Reading a nanobody's interface with a DUF6522 family protein

The target, a DUF6522 family protein from Xanthomonadaceae: MPTSPIEVSAAPIAQGLDLPLERFRELMETRRITTLCERGTGEDSGTYRFTFYYGKARLRVLTDATGRILQLPVE

The starting nanobody: QVQLQESGGGLVQPGGSLRLSCAASGSSFSTGSSGWYRQTPGNQRELVATIDPGGGTKYADSLKGRFTISRENAENTVYLQMNSLKPEDTAIYYCKYFIYLTTTIELSYWGQGTQVTVSS

The two are predicted to dock like this:
């Protein structure tokens, strides 16, 4: 692929939500887990913040520009 | 415990064939893309083949049509048929499944890998 998408690994997200990985995949694909993706600006340029919502639970993670997790969870 | 389970690796003579399988656990999926990647010690994982939800395939140019990716939707399984194997095909082969969160961000799932060894 000439322009690679940002790649975020699912396994640590599922672990952070206390879900088996196969259940996490099913919930993502049926949209029972939703996401918010926020790009860092200014001094935070080159980072992304992802929030995964499942019912009342949420998990927030910080990644670098390639999608590598820098911090999990984030407040 | 990984969500994707590769199988079918092993030791094979040059010129031989192997078929790798990647089974996904869970009841609902097949809306994403799947792929096979391989890795030798000290190197980055390299693309072998991908198959998208519509059945479109892509292959690494270096494989010269020796490998075929396919998918069995009813069984949630992706296959890699490897023919005319050469010693340079020796690697750990990884299954990948991925979906897009946005047009530029993908969420990926990786298997643990299966060893393929082609010895002369």
């Amino acid at each position: 692929m000439p322009t690679s998408p940002i790649e975020v690994s699912a396994a640590p997200i599922a672990q952070g939500l206390d879900l088996p990985l196969e259940r996490f995949r099913e919930l993502m694909e049926t949209r029972r887990i939703t996401t918010l993706c926020e790009r860092g600006t200014g001094e935070d340029s080159g980072t992304y913040r992802f929030t995964f919502y499942y019912g009342k639970a949420r998990l927030r993670v910080l990644t670098d520009a390639t999608g590598r997790i820098l911090q999990l969870p984030v407040e | 415990q990984v969500q994707l389970q590769e199988s079918g690796g092993g030791l094979v003579q040059p010129g031989g064939s192997l078929r790798l399988s990647c089974a996904a656990s869970g009841s609902s999926f097949s809306t994403g893309s799947s792929g096979w990647y391989r890795q030798t010690p000290g190197n980055q994982r390299e693309l072998v083949a991908t198959i998208d939800p519509g059945g479109g395939t892509k292959y690494a140019d270096s494989l010269k049509g020796r490998f075929t990716i396919s998918r069995e939707n009813a069984e949630n399984t992706v296959y890699l048929q490897m023919n005319s194997l050469k010693p340079e095909d020796t690697a750990i082969y990884y299954c990948k499944y991925f979906i897009y969160l946005t047009t530029t961000i993908e969420l990926s799932y990786w298997g643990q890998g299966t060893q393929v060894t082609v010895s002369s």

The site combines target strand residues, including Ile6, Glu7, Val8, Cys37 and Phe50, with a helical face running from Leu21 to Glu29. The binder reaches it mainly through its CDR3 loop. All structures and binding effects here are computational predictions, with no experimental measurement behind them. Numbering is sequential along each chain, and every edit is made in the binder, on the best design so far.

1. Is predicted binding better after F29E, T104V and Y109E, or not? Result: Not. It's worse. Binder Tyr109 lies against target Ala10, Leu21, Phe24 and Arg25. Glutamate forms a salt bridge with Arg25 but otherwise keeps only Leu21, probably a poor trade for the ring. Binder position 29 stays marginal, and Val104 keeps the backbone hydrogen bond to target Ile6.

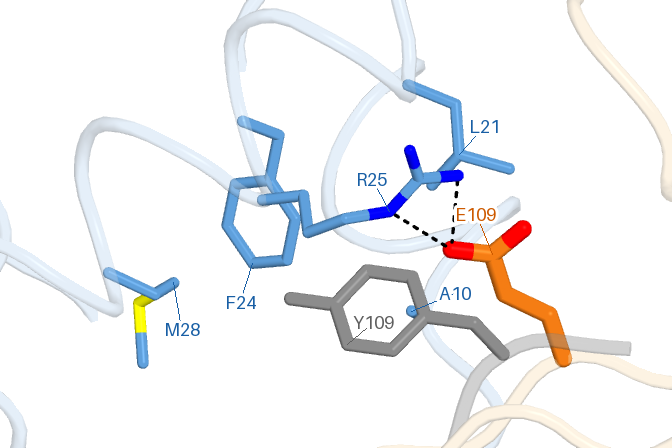
Y109E, with the old side chain gray, the new one orange, and target residues including Leu21, Phe24 and Arg25 blue. Dashes in these pictures mark polar contacts in a single prediction; the discussion ignores those that don't recur across predictions.

2. Does the F29Y, L107F, Y109F variant retain less predicted affinity than the best design so far? Result: Yes, far less. No reliable binding position emerges. Binder Leu107 fits among target Val8, Ala10, Phe24 and Met28, where phenylalanine may be too bulky, though the other edits could contribute.

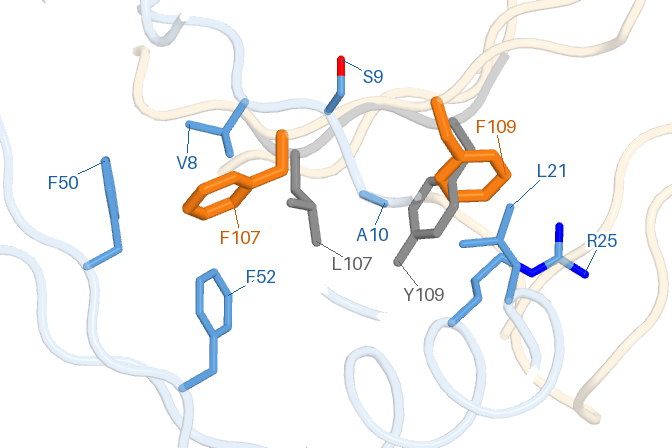
L107F and Y109F, overlaid on the earlier design's pose, near target Val8, Ala10, Leu21 and Arg25.

3. With T31S, L101I and E106R, is predicted binding better, worse or the same? Result: Better. Binder Glu106 sits near the like charge of target Glu7. Arginine turns that repulsion into a salt bridge while keeping the backbone bonds to target Ile6 and Val8. This is the likeliest source of the gain, since Ile101 gives up packing on target Phe50 and Ser31 makes no lasting contact. All three edits carry forward.

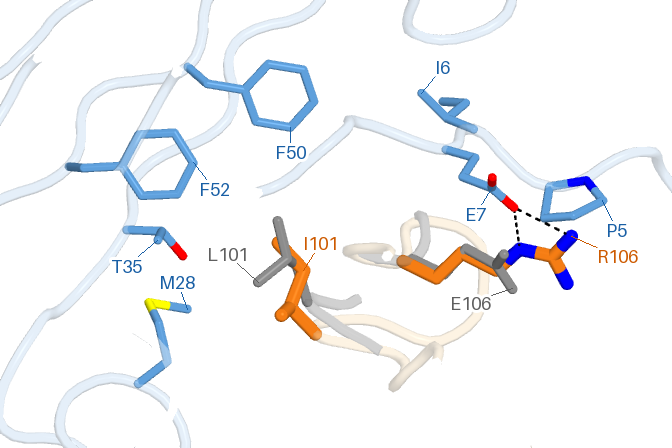
E106R and L101I beside target Pro5, Glu7, Met28, Thr35 and Phe50.

4. Do S28D and S108N favour or disfavour predicted binding? Result: They strongly disfavour it. Binder Asn108 keeps serine's hydrogen bonds to target Glu7, Val8 and Ala10 but no longer packs against Glu7. In CDR1, Asp28 keeps the backbone bond to target Arg25. Such small changes leave the size of the drop unexplained.

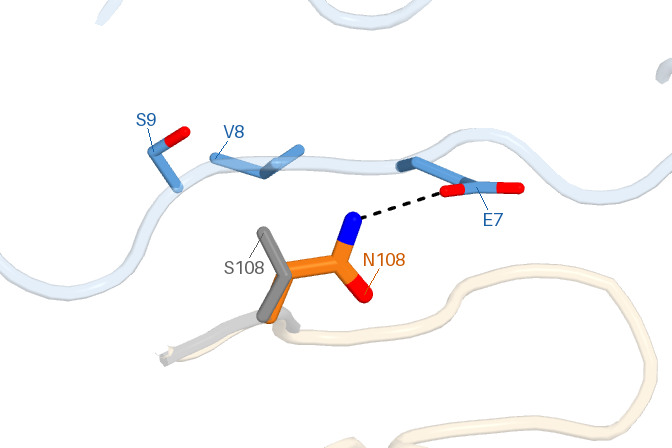
S108N beside target Glu7, Val8 and Ser9.

5. True or false: the G56S, T104N variant is predicted to outperform the best design so far. Result: True, it does. Binder position 56, in CDR2, has no stable target contact before or after, and Asn104 makes threonine's backbone bond to target Ile6. Binder Ile101 now rests on target Thr35, which may help, but neither edit can be singled out. Both carry forward.

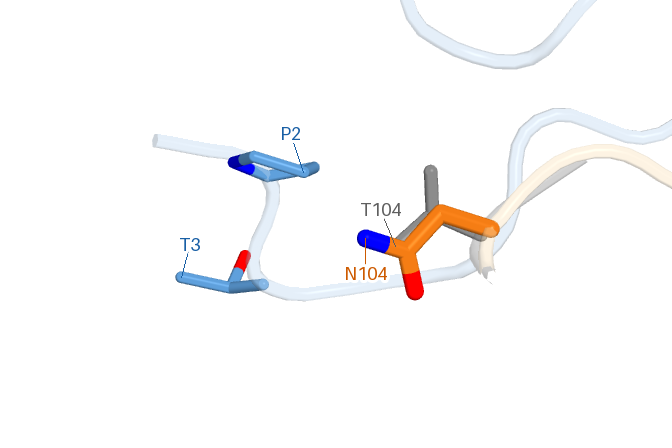
T104N near target Pro2 and Thr3.

6. Is predicted binding gained or reduced with S31T, F98W and S108Y? Result: Neither; it's about unchanged. Binder Tyr108 trades serine's side-chain hydrogen bond to target Glu7 for wider packing along Glu7, Val8 and Ser9, with the backbone bonds intact. Thr31 adds a hydrogen bond to target Glu29, and Trp98 makes no lasting contact. Gains and losses may cancel, and the edits are not kept.

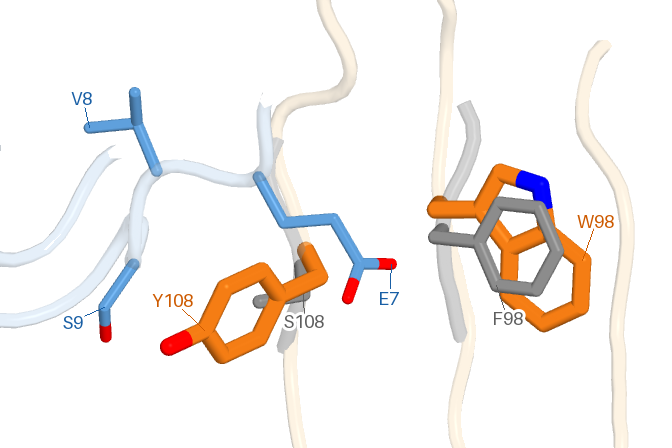
S108Y and F98W with target Glu7, Val8 and Ser9.

7. Is binding expected to be better after D52S and P53S, or not? Result: Not. It's worse. Neither CDR2 position holds on to the target before or after, although binder Ile101 moves from target Thr35 to Met28. Losing proline might loosen the loop, but the contacts offer no clear explanation.

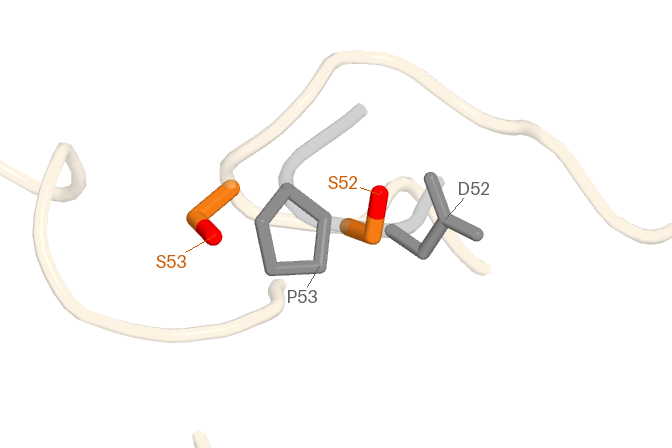
D52S and P53S, with no target residue close enough to draw.

8. Does the Y97N, L107D, Y109R variant retain less predicted affinity? Result: Yes, much less. The complex cannot be modelled with confidence. Charges replace binder Leu107 and Tyr109, which both cover target Phe24, and burying charge is costly. The variant also removes binder Tyr97, which leans on target Arg25 and hydrogen-bonds to Glu29. Any of these could be responsible.

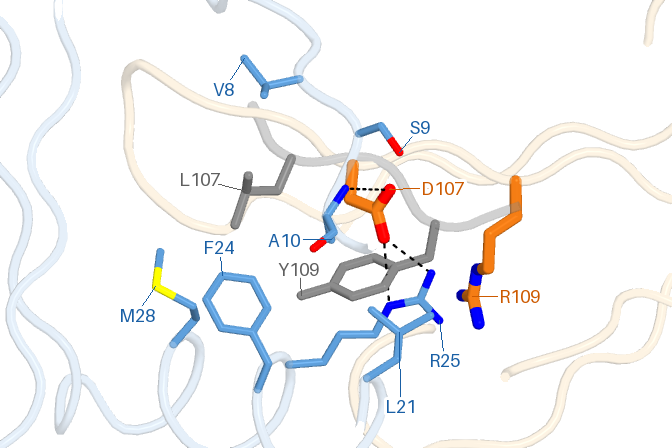
L107D and Y109R near target Val8, Leu21, Phe24, Arg25 and Met28.

9. Is the I101L, N104T, S108P variant predicted to bind better, worse or the same? Result: Far worse. It finds no dependable placement. The first two edits restore starting residues that were compatible with a modelled complex, so suspicion falls on proline. It lacks the backbone NH with which binder Ser108 can pair with the target strand.

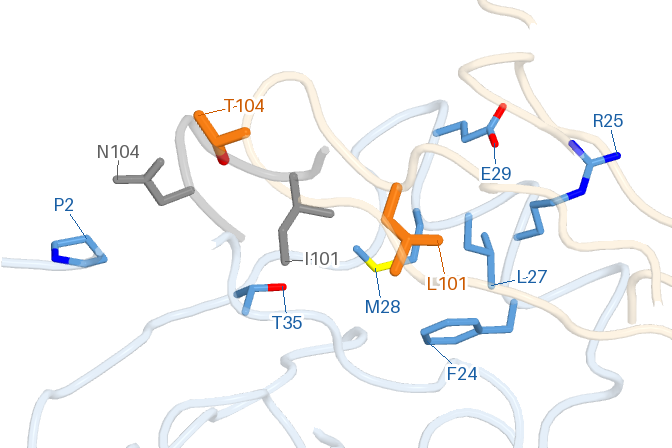
N104T and I101L, overlaid on the earlier design's pose, near target Pro2, Met28 and Thr35.

10. Do R106K and S108K favour or disfavour binding in the prediction? Result: They disfavour it heavily. No convincing complex forms, even though both binder positions neighbour the acidic target Glu7. Lysine may fail to reproduce arginine's broad, flat hydrogen-bonding group at 106, or may fit badly at 108. Positive charge alone seems insufficient.

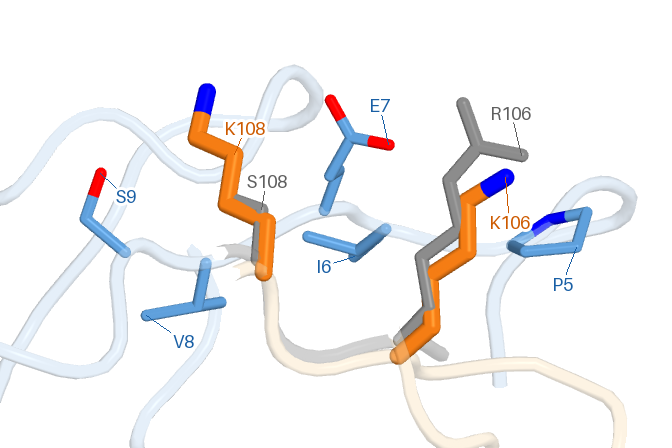
R106K and S108K along target Pro5 to Ser9.

11. True or false: the N104D, Y109E variant is expected to outperform the best design so far. Result: False, it falls far short. Binder Glu109 again pairs with target Arg25 but abandons Ala10 and Phe24, and binder Ser27 and Ser28 lose their backbone bonds to Arg25. Asp104 still bonds to target Ile6. The missing ring is the likelier cause.

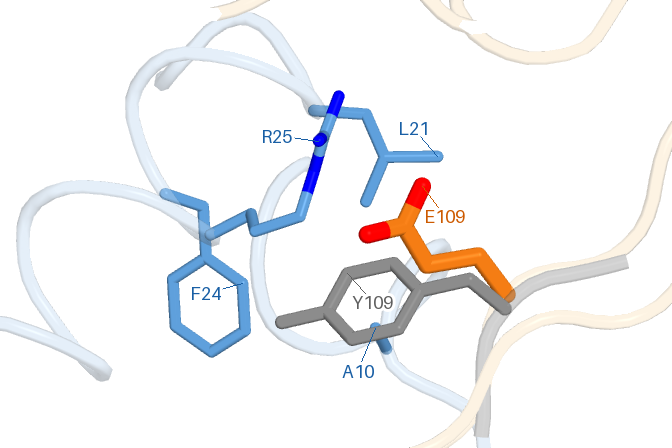
Y109E among target Ala10, Leu21, Phe24 and Arg25.

12. Is predicted binding gained or reduced with I99M and S108P? Result: Reduced. Binder Met99 rests on target Glu29 just as isoleucine does. Pro108, however, loses the hydrogen bonds to target Glu7, Val8 and Ala10, and the binder shifts. New contacts, including a backbone bond from Pro108 to target Arg25, apparently cannot replace the strand pairing.

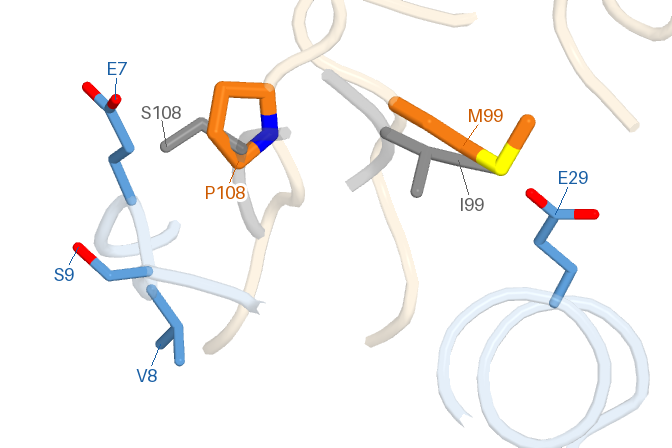
S108P and I99M with target Glu7, Val8, Ser9 and Glu29.

13. Is modelled binding better after S27H and R106N, or not? Result: Not. It's much worse. Binder Asn106 keeps arginine's packing and backbone bonds but has no charge for the salt bridge with target Glu7. His27 engages target Arg25, while binder Tyr97 loses both Arg25 and Glu29. Either loss could matter.

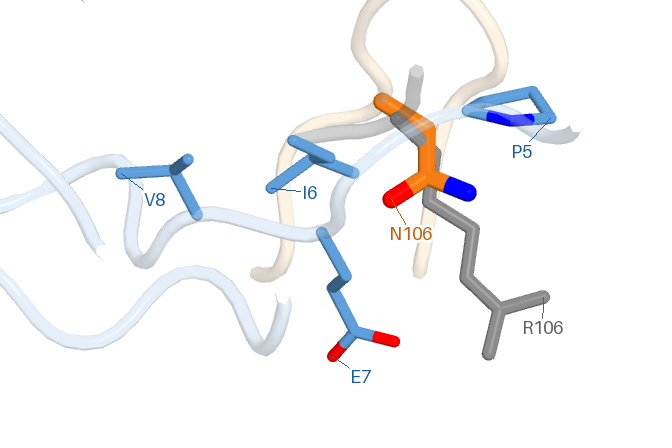
R106N beside target Pro5, Ile6, Glu7 and Val8.

14. Does the S28T, Y100S variant retain less computed affinity? Result: Yes, far less. Binder Thr28 keeps the backbone bond to target Arg25. Ser100 loses tyrosine's contact with target Pro5, and binder Ile105 slips off target Ile6. The ring may help support CDR3, but position 28 cannot be cleared, since the S28D variant also fares badly.

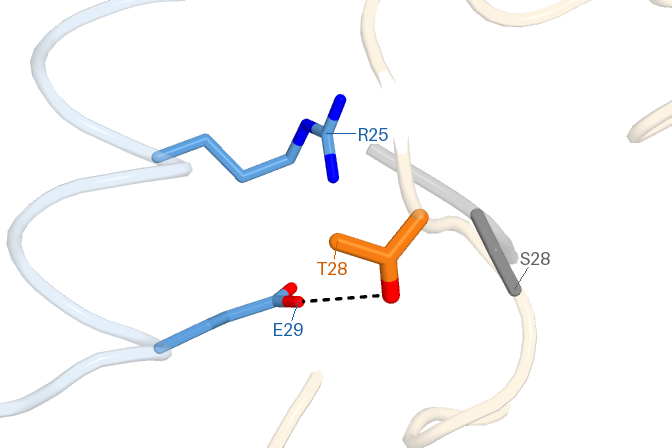
S28T near target Arg25 and Glu29.

15. With I101Q and R106S, is expected binding better, worse or the same? Result: Far worse. Binder Ser106 keeps only its backbone bonds, giving up the salt bridge with target Glu7 and packing on Pro5 and Glu7. Gln101 moves from target Thr35 to Met28, and binder Ile105 loses Ile6 and Cys37. Backbone pairing seems to need side-chain support.

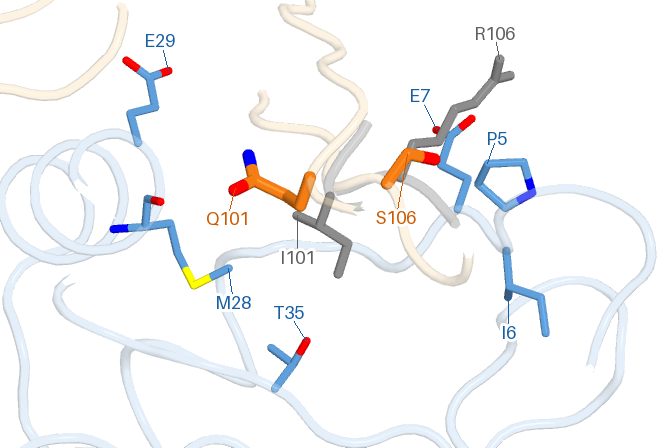
R106S and I101Q with target Pro5, Glu7, Met28 and Thr35.

16. Do N104H and Y109E favour or disfavour predicted binding? Result: They sharply disfavour it. Binder His104 preserves the backbone bond to target Ile6, while Glu109 again trades contact with target Ala10 and Phe24 for a salt bridge with Arg25. Y109E loses with every set of companions, which implicates it without isolating it.

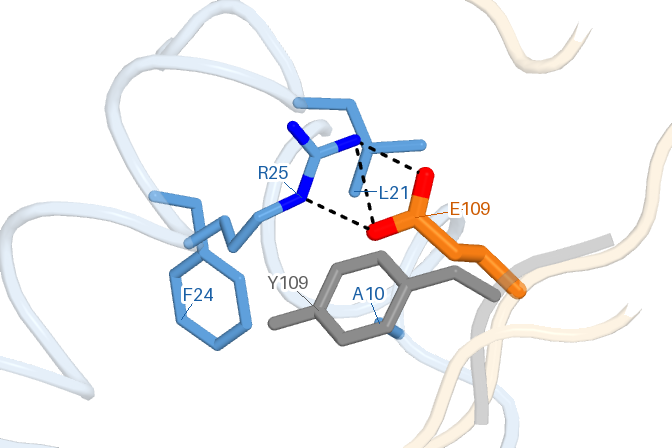
Y109E facing target Ala10, Leu21, Phe24 and Arg25.

17. True or false: the S27R, I105D, Y109D variant is predicted to outperform the best design so far. Result: False, it underperforms badly. No trustworthy complex appears. Binder Ile105 nestles against target Ile6, Cys37 and Phe50, a nonpolar patch ill suited to aspartate. The ring at 109 also goes, and Arg27 may repel target Arg25, so the causes cannot be separated.

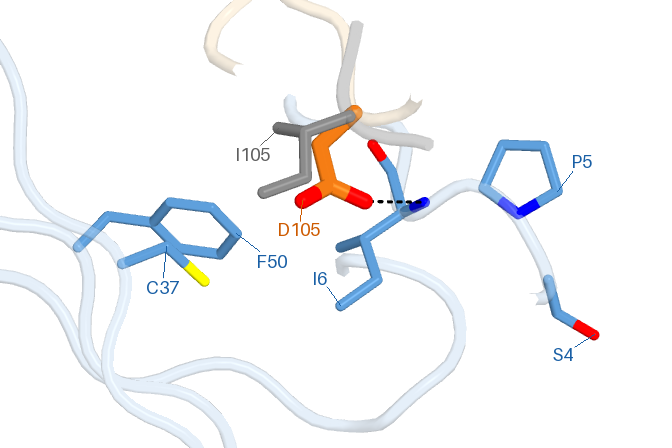
I105D near target Ile6, Cys37 and Phe50.

The best design overall is variant 5, carrying T31S, G56S, L101I, T104N and E106R. It is predicted to bind far better than the start, with a confidently modelled interface.

Its sequence: QVQLQESGGGLVQPGGSLRLSCAASGSSFSSGSSGWYRQTPGNQRELVATIDPGGSTKYADSLKGRFTISRENAENTVYLQMNSLKPEDTAIYYCKYFIYITTNIRLSYWGQGTQVTVSS

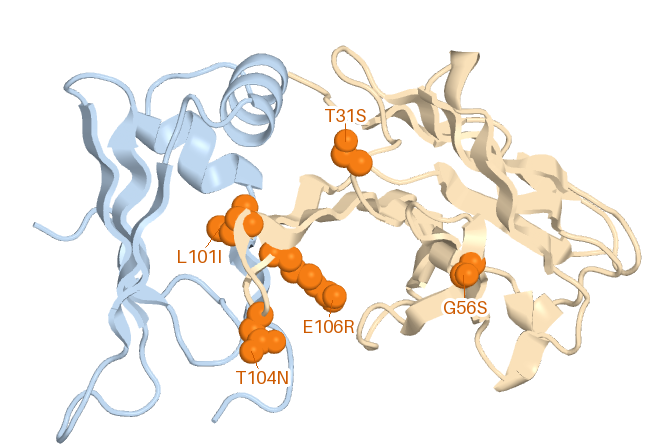
The final complex, target pale blue and binder pale orange, with side chains that differ from the start as orange spheres.

What does this target want? The predictions favour a CDR3 whose backbone at 104, 106 and 108 pairs with target Ile6, Val8 and Ala10. Target Glu7 suits arginine at binder 106, alongside binder Lys96 and Ser108, though tyrosine at 108 appears tolerable. The nonpolar patches suit Ile105 against target Ile6, Cys37 and Phe50, Leu107 against Val8, Phe24 and Met28, and Tyr109 across Ala10, Leu21, Phe24 and Arg25. Around these, the favoured design keeps binder Tyr97 on target Arg25 and Glu29, Tyr100 on target Pro5, and CDR1 serines at 27 and 28 bonded to target Arg25.

The predictions argue against charge at binder 105, 107 or 109, even when it buys a salt bridge, against proline at 108, and against replacing Arg106. Because every variant combines edits, these preferences remain inferences, firmest where several variants agree.